# Designing a minibinder for cingulin

Target, cingulin: MIKDKNQEERERLHKQIIQLENQEEDLLVLKRRYEEKVMDFRTDIWTMNAQIENLIDPVSETSSTNRKIWEENQALQQTIDSYVEQELDNVSKQTRKVQQKLDENREKLTKERNSLPWE

Starting binder: PREYYRRAIRFLSLMKRYVRASDPDSPEGREFLRKADERIEYLRRNEPTGDDDEAVIAVLAAMRLVRDYLRRR

Predicted complex (target, then binder):
Amino acid sequence: MIKDKNQEERERLHKQIIQLENQEEDLLVLKRRYEEKVMDFRTDIWTMNAQIENLIDPVSETSSTNRKIWEENQALQQTIDSYVEQELDNVSKQTRKVQQKLDENREKLTKERNSLPWE
Amino acid sequence: PREYYRRAIRFLSLMKRYVRASDPDSPEGREFLRKADERIEYLRRNEPTGDDDEAVIAVLAAMRLVRDYLRRR
């Protein structure tokens, strides 16, 4: 039972490469979960704003009251949309930075493994 | 008018849940959670006695608190 010294090192490098690939998969899962949370938040706020607008009784409410609620709903919707856009962009940028580092490390380990003799 | 108070409380509670999950430890997140709790307590104490004008002001104040947090974050 004789093992090639380079075979043990290739196996170790292979395991490290697999770990980096698993880390990227985990990163993408976390990204998707966060994006879904941000989009669900926007939807929940839009739903609540619609429910608040439905409280306006045209018969019993003054035009001043309706205008204040409508104006604040519009301002809030614009703020939410801008916030969501910024968060999705920030997550995308941060994910790309981490992906680049994982790809660089994986390429380095792949080159090390491929440079080992096949004896 | 009572329904306005209830919707404002639900709105703030939704936002608290979001902040707890996403930004609980920042100064802005902690301040929002504190202010939201104070606002919810006020709304609960005043729901039975509020008039229509006070209900509108309460809803507007809740919306502005959330908007201010999102702009500062």

All structures and binding effects here are computed estimates that experiments would have to confirm.

## M63Y and R64Y

Problem: Suppose M63Y and R64Y enter the binder's third helix. What happens to binding?

Solution: It probably weakens, so the starting binder remains the working design. M63 lies against target E72, N73 and L76, while R64 forms a salt bridge with E72. In the mutant the binder sits differently: both tyrosines meet target M48, and the bridge is gone. Two bulky rings may not suit the original arrangement.

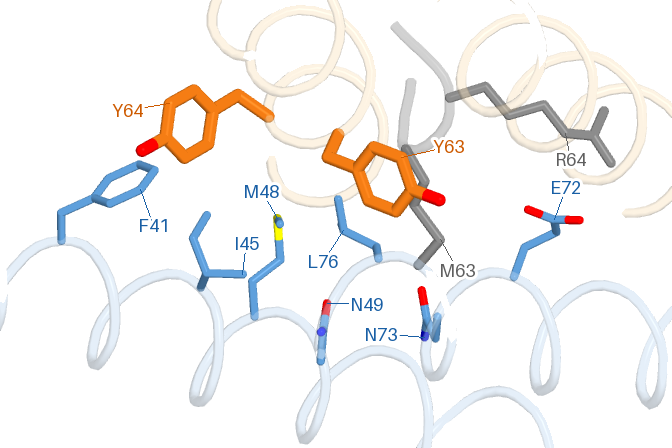
M63Y and R64Y near target M48, E72 and L76, with old side chains gray, new ones orange and target residues blue. Only one of the repeated predictions is pictured each time, with dashes for its possible hydrogen bonds; the text counts only contacts that most of the models share.

## R7F and Y18H

Problem: What happens to binding with R7F and Y18H, in the first helix?

Solution: It likely goes up, and both edits join the working design. F7 trades arginine's hydrogen bond to target Q51 and contact with L55 for nonpolar packing against M48 and I52. H18, like tyrosine, touches target F41 and hydrogen-bonds to Y83. The new hydrophobic contact may explain the gain, though neither edit is tried alone.

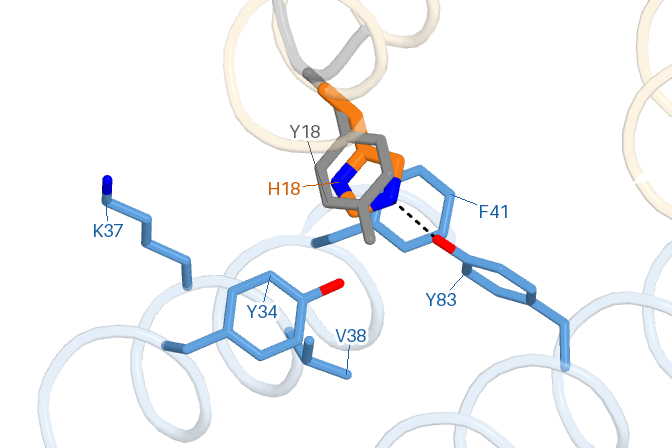
Y18H beside target F41 and Y83.

## F7L and L60D

Problem: Would F7L and L60D hurt how the binder sticks?

Solution: Yes, they are predicted to hurt badly, and both are dropped. The mutant has no reliable placement, so its contacts are unknown. Leucine may cover target M48 and I52 less well than F7, while aspartate puts a negative charge where L60 meets target K68, I69 and the acidic E72.

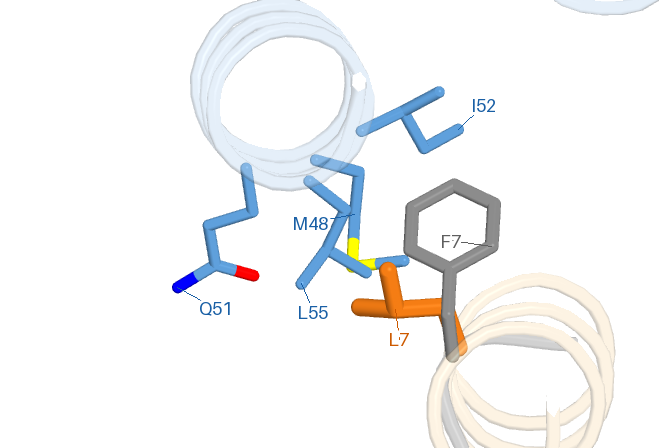
F7L with target M48 and I52.

## R64L and R67E

Problem: Evaluate the effect of R64L and R67E, in the third helix, on affinity.

Solution: Predicted affinity decreases, so the arginines stay. Each forms a salt bridge with target E72. L64 merely touches that glutamate, and E67 brings a like charge close to it, probably turning attraction into repulsion.

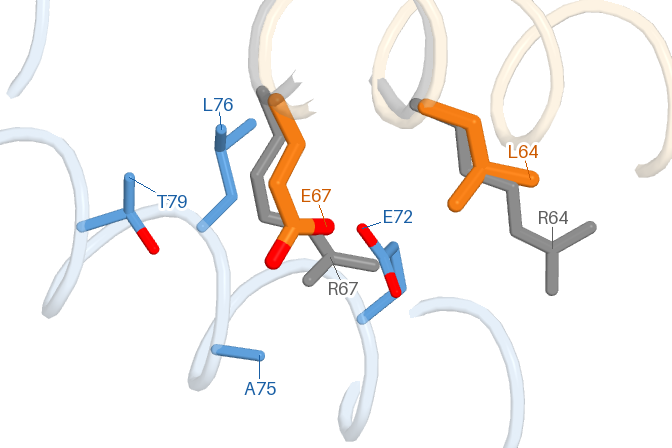
R64L and R67E near target E72 and L76.

## L14H and S22K

Problem: Tighter or looser binding after L14H and S22K, in the first helix?

Solution: Looser, by prediction, and neither is kept. L14 reaches target D44, I45 and M48, but the more polar histidine retains only M48. K22 still touches target Y34 and adds a salt bridge to E87, apparently too little to offset the lost packing.

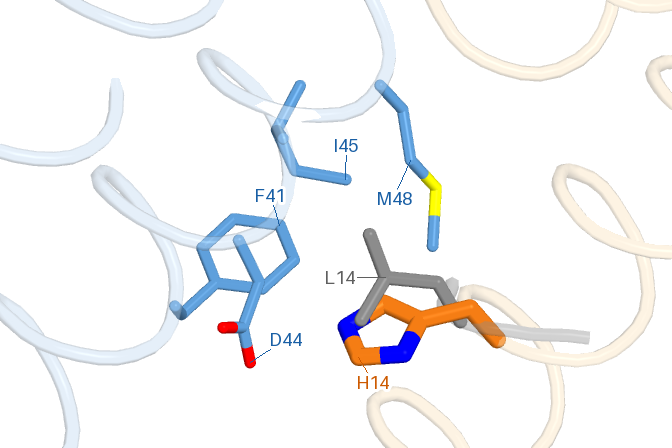
L14H with target D44, I45 and M48.

## Y4F and H18R

Problem: Suppose the first helix receives Y4F and H18R. How does binding respond?

Solution: It likely weakens sharply, and the working design stands. No dependable complex emerges. Y4F removes a hydroxyl near target L55, and H18R replaces the compact ring beside F41 and Y83 with a long, charged chain. Either could be responsible.

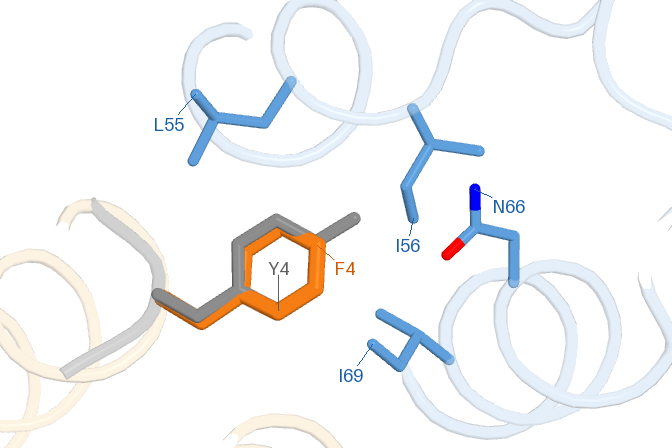
Y4F, laid onto the earlier design's pose, near target L55 and I56.

## F7M and F11W

Problem: What happens to binding in the F7M and F11W mutant?

Solution: It likely falls a long way, so both first-helix phenylalanines remain. M7 leaves target M48, touching Q51, I52 and L55 instead. W11 keeps phenylalanine's partners, I45, M48 and L76. Elsewhere, binder R64 loses packing with target E72, and R67 with A75. The larger ring may disturb the fit, but the contacts hardly explain so large a drop.

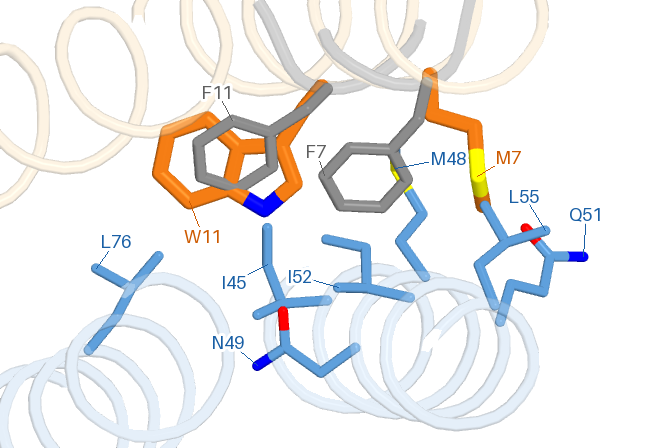
F7M and F11W with target I45, M48, I52 and L76.

## L60F and R73Q

Problem: Would L60F, in the third helix, and R73Q, at the binder's tail, hurt binding?

Solution: No, likely no real effect, and neither is adopted. F60 meets the same target K68, I69 and E72 as leucine. Q73 stays against target Y83, exchanging the E87 salt bridge for a backbone hydrogen bond with Q86.

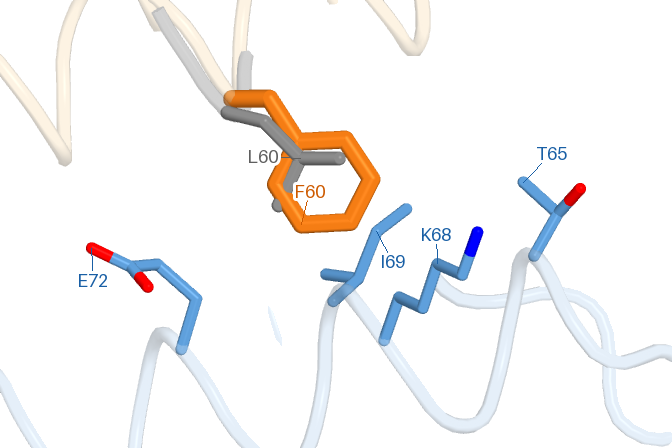
L60F against target K68, I69 and E72.

## V56K and R71E

Problem: Evaluate how V56K and R71E, in the third helix, affect affinity.

Solution: Predicted affinity increases, and both are carried forward. K56 preserves valine's contacts with target T65 and I69, and its amine reaches N66 for a hydrogen bond. Binder position 71 only grazes target T79 before and after, making the lysine the likelier contributor.

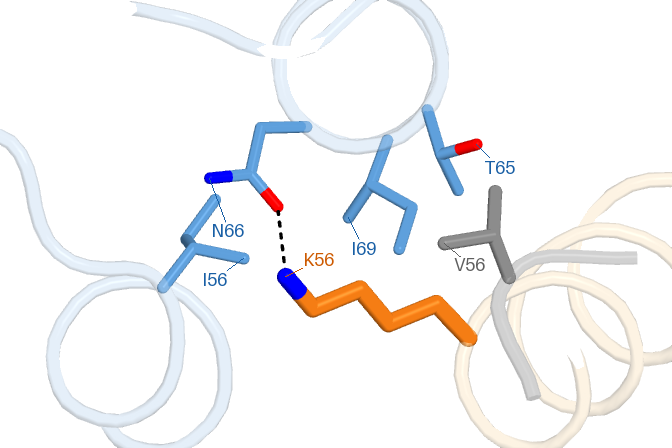
V56K with target T65, N66 and I69.

## R10Y and H18V

Problem: Tighter or looser after R10Y and H18V, in the first helix?

Solution: Much looser, as modelled, so both are discarded. R10 rests on target M48 and hydrogen-bonds to Q51, while H18 hydrogen-bonds to Y83. Valine's side chain cannot make such a bond, but with the mutant's position uncertain, the cause stays open.

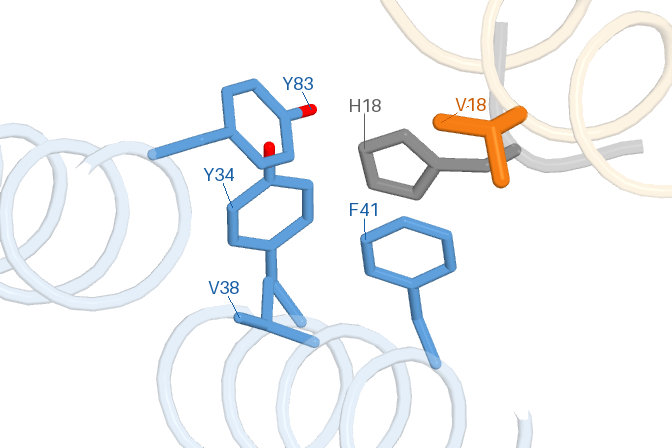
H18V near target F41 and Y83.

## L14I and D53E

Problem: Suppose L14I enters the first helix and D53E the third. What happens to binding?

Solution: It likely improves, and the working design takes both. I14 touches target F41, D44, I45 and M48, just as leucine does in the preceding design. Whereas D53 only brushes target S63 and T65, the longer glutamate packs against T65 and hydrogen-bonds to it. That reach may account for the gain, despite binder R10 losing its bond to target Q51.

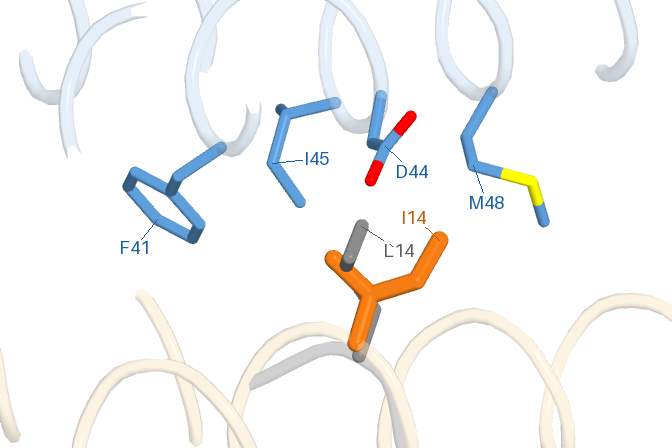
L14I among target F41, D44, I45 and M48.

## E3W and H18I

Problem: What happens to binding with E3W and H18I, in the first helix?

Solution: It likely goes down, and neither is retained. W3 extends from target L55 to Q51 and I52, and I18 adds V38 but forfeits the Y83 hydrogen bond. Binder S22 picks up a bond to Y83, yet Y4 loses its bond to the target L55 backbone, and both Y4 and V59 leave I52. The added hydrophobic contact apparently cannot compensate.

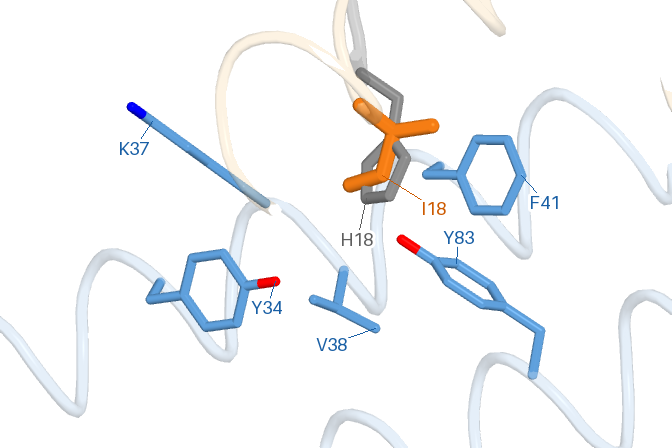
H18I with target V38, F41 and Y83.

## Y4I and R73I

Problem: Would Y4I and R73I, at opposite ends of the binder, hurt binding?

Solution: No, probably little changes, so the working design holds. I4 gives up target I52 and the L55 backbone bond but touches L55 and I56. I73 keeps target Y83 without the E87 salt bridge. Fresh packing, including binder M63 against target I52 and I69, may balance the losses.

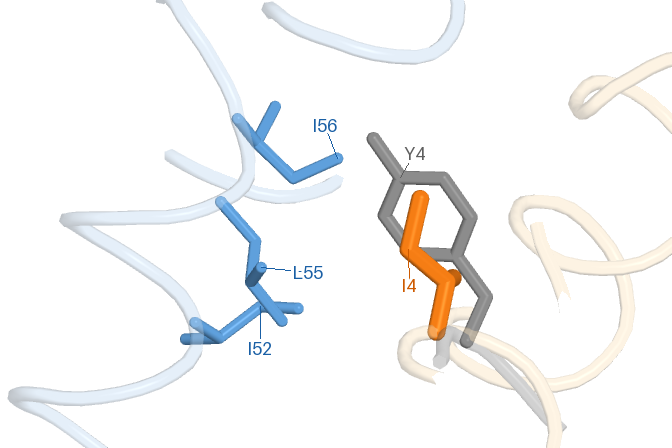
Y4I near target I52, L55 and I56.

## A21F and R67K

Problem: Evaluate A21F, in the first helix, with R67K, in the third.

Solution: There is no discernible effect on predicted affinity, and both are set aside. F21 settles against target Y34 and K37, which alanine scarcely reaches. K67 loses arginine's bridge to target E72 and only skims E72, A75, L76 and T79. Gain and loss may cancel.

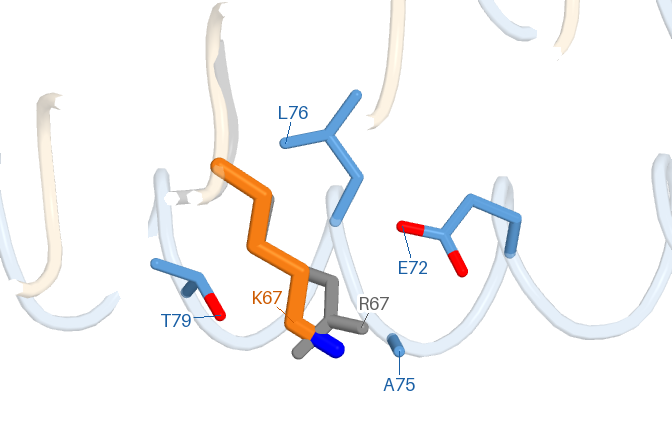
R67K with target E72, A75, L76 and T79.

## F11Q and K56Y

Problem: Tighter or looser after F11Q, in the first helix, and K56Y, in the third?

Solution: Probably looser, so neither stays. Polar Q11 keeps target M48 but loses the hydrophobic I45 and L76. Y56 still touches target T65 and I69 but lacks lysine's bond to N66, and binder E53 loses its bond to T65. Both the packing and the polar losses plausibly matter.

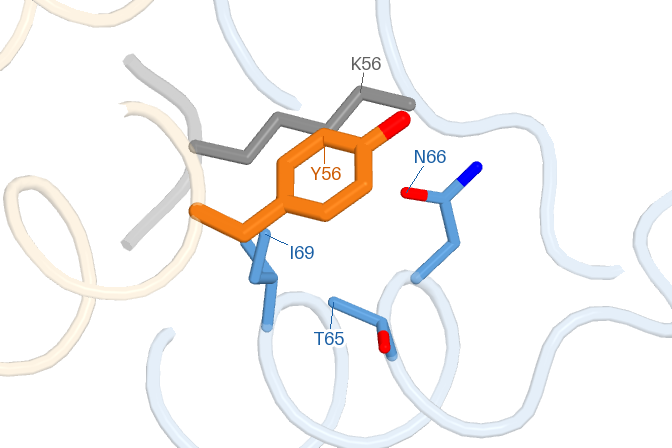
K56Y beside target T65, N66 and I69.

## E3Q and R10I

Problem: Suppose E3Q and R10I enter the first helix. What happens to binding?

Solution: Probably very little, and the working design is unchanged. Position 3 still touches target L55 and position 10 still touches M48, suggesting that these contacts do not depend on charge.

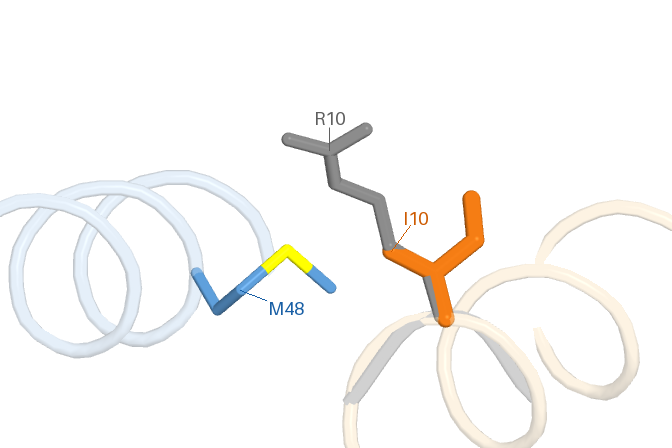
R10I next to target M48.

## What the target wants

The best design carries R7F, L14I, Y18H, D53E, V56K and R71E, and is predicted to bind far better than the starting binder.

Final binder: PREYYRFAIRFLSIMKRHVRASDPDSPEGREFLRKADERIEYLRRNEPTGDDEEAKIAVLAAMRLVRDYLERR

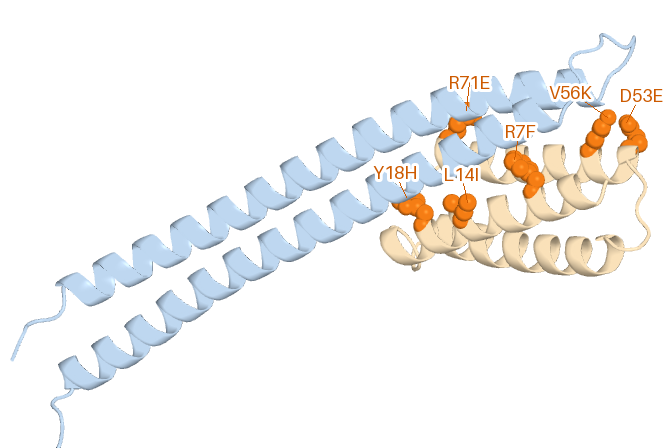
The final complex, with the target pale blue, the binder pale orange and side chains that differ from the start as orange spheres.

Because edits come in pairs, preferences at single positions are inferences. On the binder's first helix, the predictions favor phenylalanines at 7 and 11 and a branched hydrophobic residue at 14, covering target F41, I45, M48, I52 and L76. Position 18 appears to want a ring that can hydrogen-bond to target Y83.

On the third helix, they favor long polar side chains at 53 and 56 to reach target T65 and N66, hydrophobic residues at 60 and 63, and arginines at 64 and 67 facing E72. Binder positions 3, 10 and 73 seem more tolerant.

The predictions argue against acidic residues near target E72, paired tyrosines at 63 and 64, polar replacements at 11 or 14, and swapping either phenylalanine even for the other hydrophobic residues tried.